Q: What are the sequences?

A: The target is a YhbY family putative RNA-binding protein from Bombilactobacillus: MLNKQQQRFLKKRAQKLPASLQIGKNGLAVTNLEQLQQQLNNQELVKVSVLQNAIVSPIDVITAVQNFDRRILKIQAIGRVIVFYKRAPQKAKRNLSLEVDQIR

The starting binder is a nanobody, numbered sequentially rather than by an antibody scheme: QVKLEESGGGLVQAGGSLRLSCAASGSVSSIYGVGWFRQAPGKEREFVADIRMSNGDTYYADSVKGRFTIYRDNYKNTVYLQMNSLKPEDTAVYYCNAFVLAEVKNYWGQGTQVTVSS

Backbone model:
């Protein structure tokens, strides 16, 4: 569970982050969810864009992601852009989460 | 449609054990995952554990890891939560949940009360 300061830090970090995953016509396939998980396992913070042609809403994406992997936290959702955070399972890939852990 | 029936709740002393059961019926082949949530009075519903039906992967909340075990019986379409080393703070209504990815929908049981006395 992230405290208010940790959430604020992650939101600020996400401002400069480009969207690295788009959800479009093909919607919420298991492969999209696996791709998101892989990106989070490696870089711990990922910005997702839900394209206008998507058959799912941003709320649907959040619901599916959290049911797919309970370790994934929603940090922010503004319009059709969603920011997710996950502590990497591999210790060697934990950079951002180590910074987050230093925040009281 | 998916219907869930919980059983196995009750009163137990701290340090004791209970096993909850969640029997699923209806469109059970469409279920992506089955899990347990709990809600204590005055608190929000919180995640406890779940199991992915395709491969058996499990996740646990930190507060229950090492004490609770979720598992399934494929023949009975039933998922179990074995709760060991119970604490008073585990006292809550426990809800079974099934997620159907194709619908992006959660189905809920009616809940079963677990009360842990000190």
């Amino acid at each position: 569970m992230l405290n208010k300061q940790q959430q604020r830090f992650l939101k600020k970090r996400a401002q400069k982050l480009p969207a690295s995953l788009q959800i479009g016509k093909n919607g919420l396939a298991v492969t999209n969810l696996e791709q998101l998980q892989q990106q989070l396992n490696n870089q711990e913070l990922v910005k997702v864009s839900v394209l206008q042609n998507a058959i799912v809403s941003p709320i649907d994406v959040i619901t599916a992601v959290q049911n797919f992997d309970r370790r994934i936290l929603k940090i922010q959702a503004i319009g059709r852009v969603i920011v997710f955070y996950k502590r990497a399972p591999q210790k060697a890939k934990r950079n951002l989460s180590l910074e987050v852990d230093q925040i009281r | 449609q998916v219907k869930l029936e919980e059983s196995g709740g009750g009163l137990v002393q701290a340090g004791g054990s209970l096993r909850l059961s969640c029997a699923a019926s209806g469109s059970v082949s469409s279920i992506y995952g089955v899990g347990w949530f709990r809600q204590a009075p005055g608190k929000e519903r919180e995640f406890v554990a779940d199991i992915r039906m395709s491969n058996g992967d499990t996740y646990y909340a930190d507060s229950v890891k090492g004490r609770f075990t979720i598992y399934r019986d494929n023949y009975k379409n039933t998922v179990y939560l074995q709760m060991n080393s119970l604490k008073p703070e585990d006292t809550a209504v426990y809800y079974c949940n099934a997620f159907v990815l194709a619908e992006v929908k959660n189905y809920w049981g009616q809940g079963t009360q677990v009360t842990v006395s000190s």

Q: Where do they meet?

A: Mainly on the target's helical residues L33, D60, T63, A64, N67 and F68, and at R70 in a loop. The binder's CDR3 covers much of the helical surface, Y32 in CDR1 meets target F68, and CDR2 and framework F47 surround target R70. All structures and outcomes here are computed, so they are plausible but unverified. Each candidate is compared with the template, the best design so far.

Q: What does Y59Q/F99T do?

A: Predicted affinity falls sharply. In the template, Y59 in CDR2 rests against target R70 and R71, while F99 in CDR3 covers target T63, A64 and N67. No reliable pose emerges, perhaps because both rings give way to smaller polar groups.

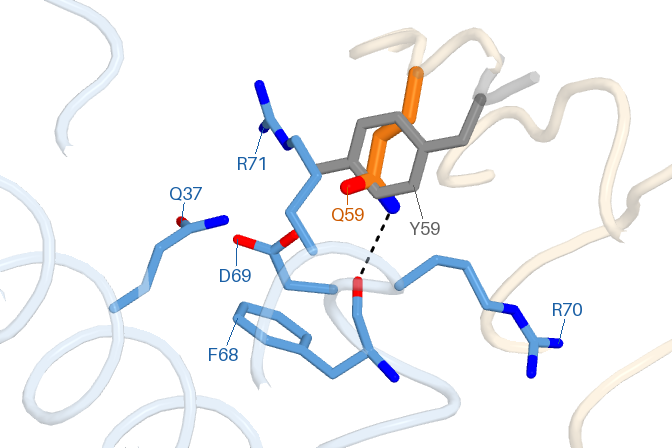
Y59Q near target R70 and R71, with the old side chain gray, the new one orange and target residues blue. The close-ups each come from a single predicted structure, whose polar contacts are dashed; the description keeps to bonds found in a majority of the models.

Q: And R52S/L101S?

A: This candidate comes out far behind in the prediction. R52 in CDR2 hydrogen-bonds to the backbone of target F68, and L101 in CDR3 touches target L33. Serine may be too short for either job, and the binder's placement becomes uncertain.

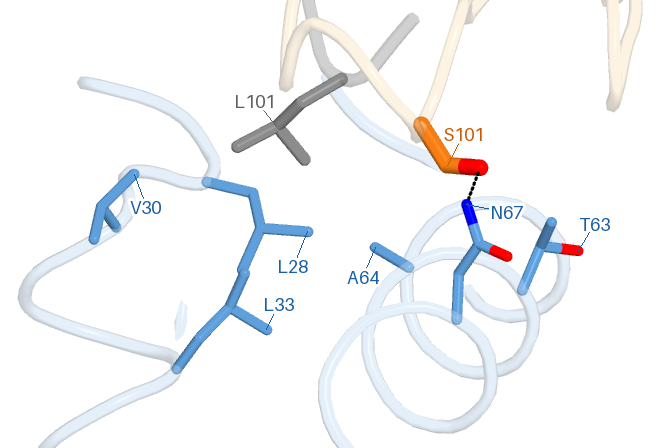
L101S near target L28, V30 and L33.

Q: How about D50W/R52I/V104N?

A: It is expected to reduce affinity greatly. Tryptophan cannot keep D50's salt bridge to target R70, and isoleucine lacks R52's hydrogen-bonding side chain. V104, against target D60 and T63, also turns polar. Without a dependable pose, their effects cannot be separated.

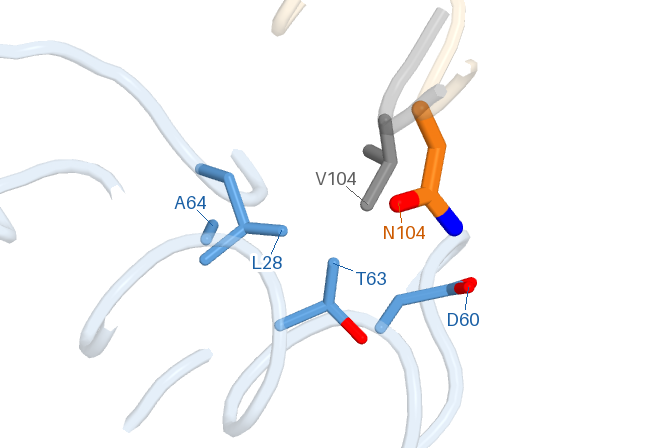
V104N laid onto the template's pose, near target D60 and T63.

Q: What happens with F99Q/V104H/N106L?

A: Predicted affinity drops steeply. Within CDR3, F99 and V104 lose their hydrophobic character over the target's D60–N67 stretch, while N106, which only grazes target T63 and N67, becomes hydrophobic. No clear binding mode results, and no single mutation can be blamed.

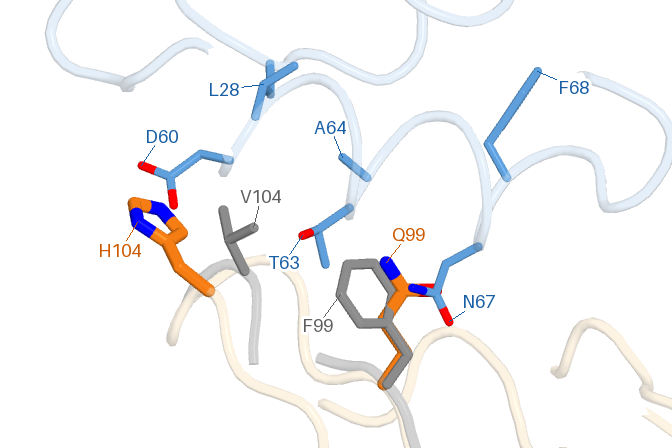
V104H and F99Q laid onto the template's pose, near target D60, T63 and N67.

Q: And R52H/L101D/V104T?

A: It lands far behind in the prediction, with no settled pose. Histidine may not reach the target F68 backbone as R52 does. L101D puts a charge where leucine meets the nonpolar target L33, and V104T adds a hydroxyl, both potentially costly to bury.

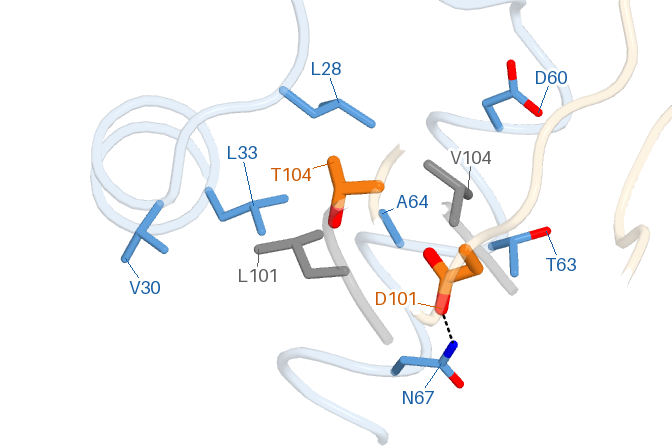
V104T and L101D near target L33, D60 and T63.

Q: What about Y32V/D50E/F99Q?

A: A large reduction in affinity is expected. Y32's ring no longer meets target F68, and F99's is gone too. Glutamate retains D50's charge but adds length, which could disturb the pairing with target R70. The pose is too uncertain to tell.

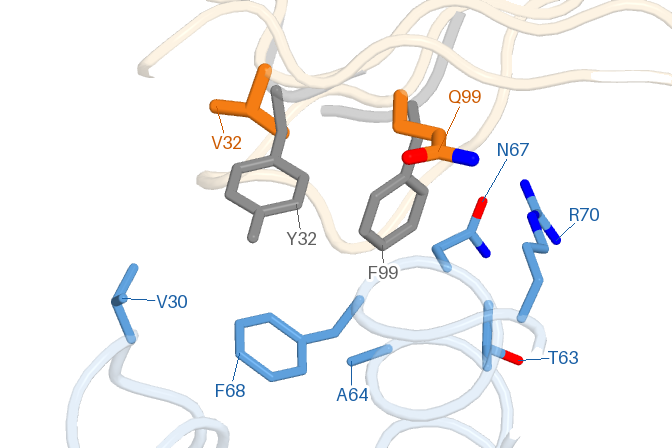
F99Q and Y32V laid onto the template's pose, near target N67 and F68.

Q: What does V28I do?

A: Predicted affinity is essentially unchanged. Neither valine nor isoleucine at this CDR1 position keeps contact with the target, which probably explains it. The starting design remains the template.

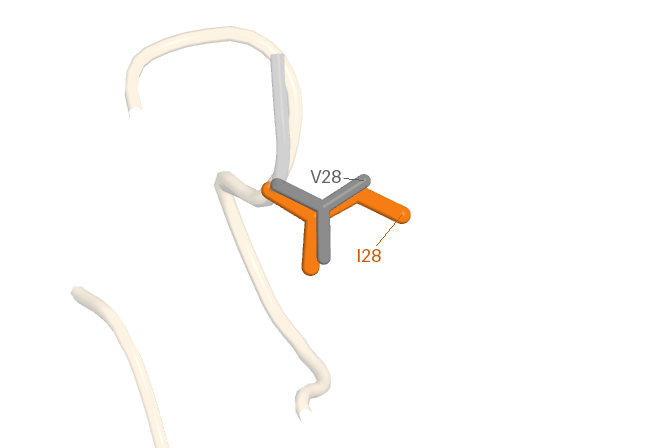
V28I, with no target residue close enough to draw.

Q: And D50Q/N106L?

A: Predicted affinity rises, and this becomes the template. Q50 gives up the salt bridge but stays against target R70 and hydrogen-bonds to the backbone of target N67. L106 now leans on N67 too.

The pose shifts. Y32 gains a hydrogen bond to the target F68 backbone, F99 reaches F68, and L101 moves from target L33 to V30, while V104 leaves target D60 and T63. Either mutation could be responsible.

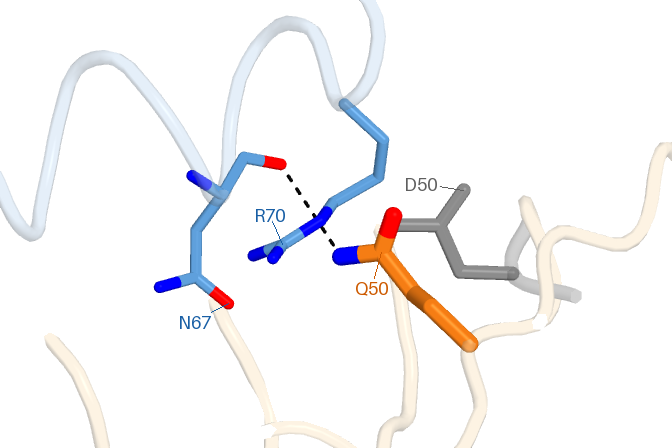
D50Q near target N67 and R70.

Q: How does N97F fare?

A: It comes out well behind in the prediction. At the base of CDR3, both asparagine and phenylalanine only brush target N67, so the contacts do not explain the large loss.

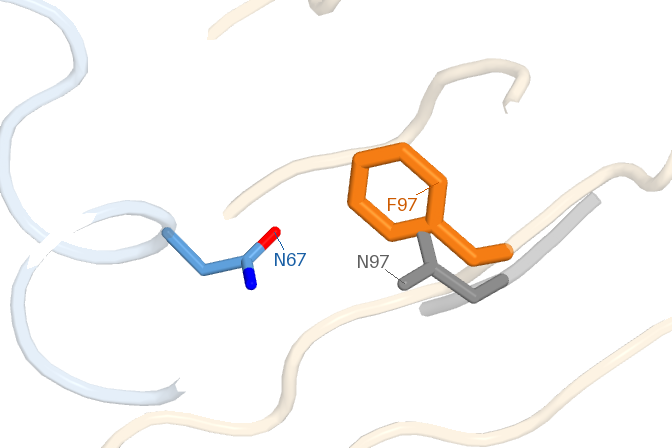
N97F near target N67.

Q: What about Q50D/F99T?

A: Affinity is expected to drop heavily. Q50's hydrogen bond to the target N67 backbone goes, as does the F99 ring lying across target A64, N67 and F68. Aspartate and threonine yield no trustworthy pose in this template.

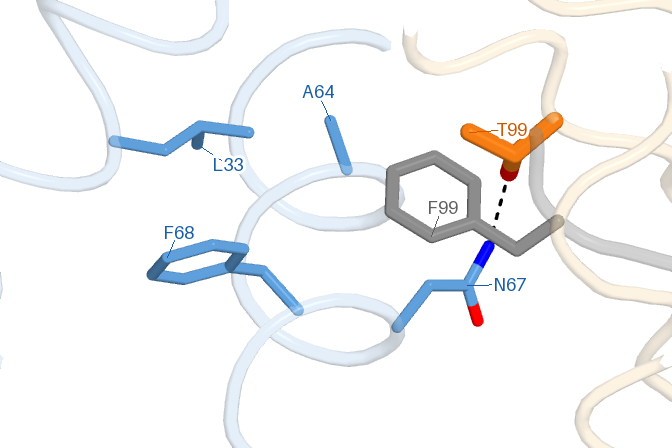
F99T near target A64, N67 and F68.

Q: And G33N/F99T/A102K?

A: It comes out ahead in the prediction and becomes the template. In CDR1, G33 has no lasting contact, whereas the binder's new N33 hydrogen-bonds to the target N67 backbone. T99 trades ring packing for a hydrogen bond to N67, and Q50 and N97 gain bonds to it too. K102 in CDR3, like the alanine, only skims target V30.

L106 moves from target N67 to D60, and Y32 and R52 lose their bonds to the target F68 backbone. A polar network around N67 may be what makes T99 workable here, though no mutation is isolated.

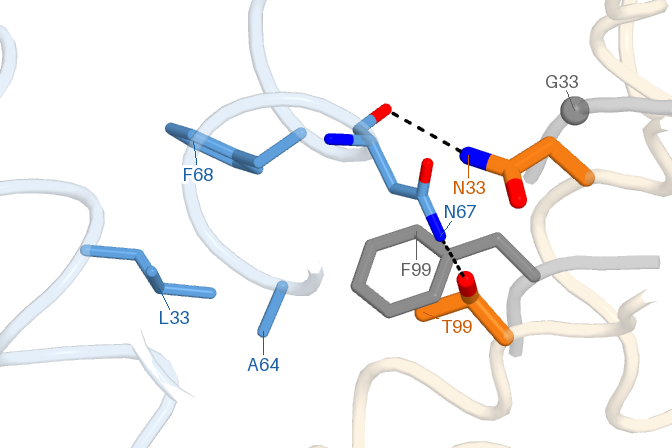
F99T and G33N near target A64, N67 and F68.

Q: What does T99I/K102R/L106V do?

A: Predicted affinity falls a long way, and the pose becomes unreliable. Isoleucine lacks the hydroxyl T99 offers target N67, and valine has less reach than L106, which spans target D60, T63 and A64. K102R keeps its charge at the interface's edge, but its share is unknown.

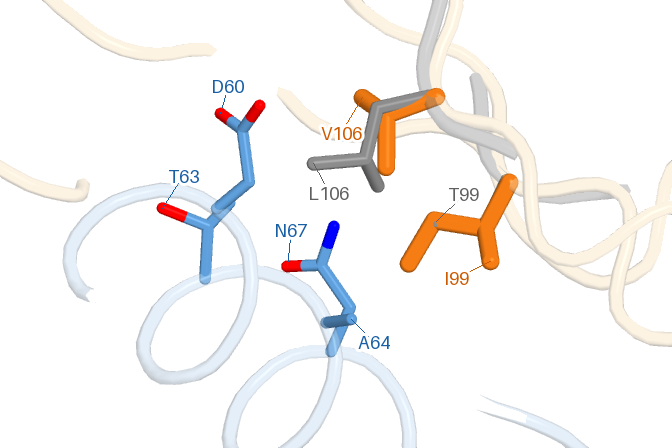
L106V and T99I laid onto the template's pose, near target D60, T63 and N67.

Q: What about Q50D alone?

A: It is expected to enhance affinity and is carried into the template. D50 exchanges glutamine's hydrogen bonds to target N67 for the salt bridge with target R70. Y32 regains its bond to the target F68 backbone, and the binder's N33 now rests against N67 without its backbone bond.

This candidate differs from the earlier Q50D/F99T one only by G33N/A102K, so one or both of those appear necessary for D50 and T99 to work together.

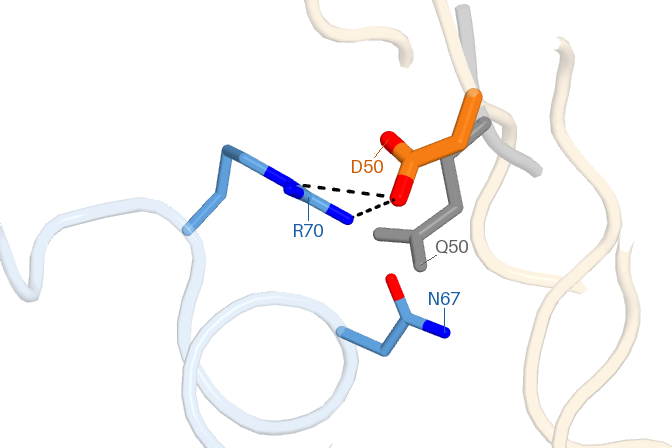
Q50D near target N67 and R70.

Q: And V104P?

A: Predicted affinity declines steeply. V104 now nestles among target L28, A29, V30 and L33, and proline keeps only L28. Its rigid ring may bend CDR3 away from this hydrophobic patch.

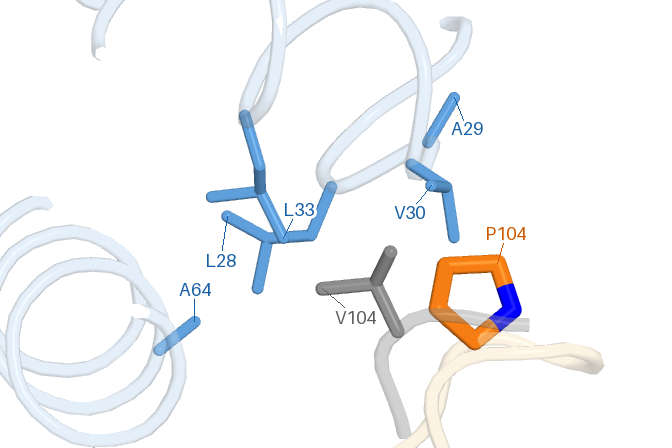
V104P near target L28, A29, V30 and L33.

Q: How about D50I/T99K/V104T?

A: The prediction puts it far behind, with no convincing pose. Isoleucine forfeits the salt bridge to target R70, lysine may crowd target N67 where T99 fits, and threonine brings a hydroxyl to V104's nonpolar patch.

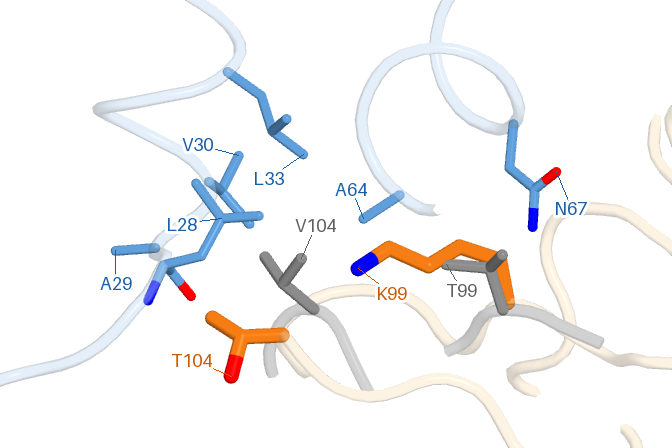
V104T and T99K laid onto the template's pose, near target V30, L33 and N67.

Q: And Y32H/N33E?

A: It is expected to reduce affinity severely. Y32 both lies against target F68 and bonds to its backbone, which the shorter histidine may not manage. Glutamate adds length and charge where the binder's N33 meets target N67. The pose is uncertain, so both explanations are tentative.

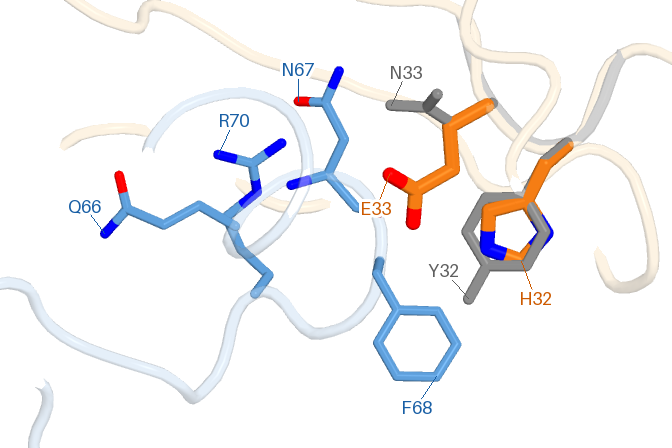
Y32H and N33E laid onto the template's pose, near target N67 and F68.

Q: Which design is best overall?

A: The one carrying G33N/F99T/A102K/N106L, with D50 restored. It comes out far ahead of the start in the prediction, with a confidently modelled interface: QVKLEESGGGLVQAGGSLRLSCAASGSVSSIYNVGWFRQAPGKEREFVADIRMSNGDTYYADSVKGRFTIYRDNYKNTVYLQMNSLKPEDTAVYYCNATVLKEVKLYWGQGTQVTVSS

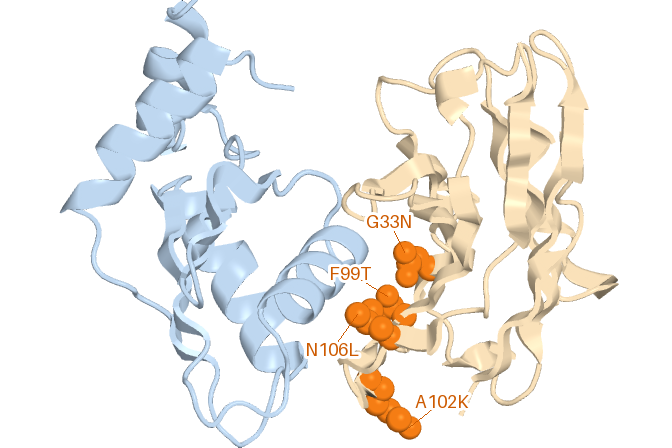
The final complex, with the target pale blue, the binder pale orange and side chains that differ from the start as orange spheres.

Q: What does this target want from a binder?

A: The predictions favor small, neutral polar side chains around target N67: the binder's N97 and T99 hydrogen-bond to it, with N33 alongside. At target R70 they favor D50's negative charge, flanked by aromatic F47 and Y59. Target F68 takes packing from Y32 and L101, and backbone hydrogen bonds from Y32 and R52. Aliphatic side chains cover the rest, with V104 on target L28, A29, V30 and L33, and L106 on target D60, T63 and A64.

They disfavor phenylalanine at binder position 97, proline at 104, and T99 without G33N/A102K. Polar replacements at 101 or 104 and loss of Y32 or R52 also look unfavorable, though these appear only alongside other mutations.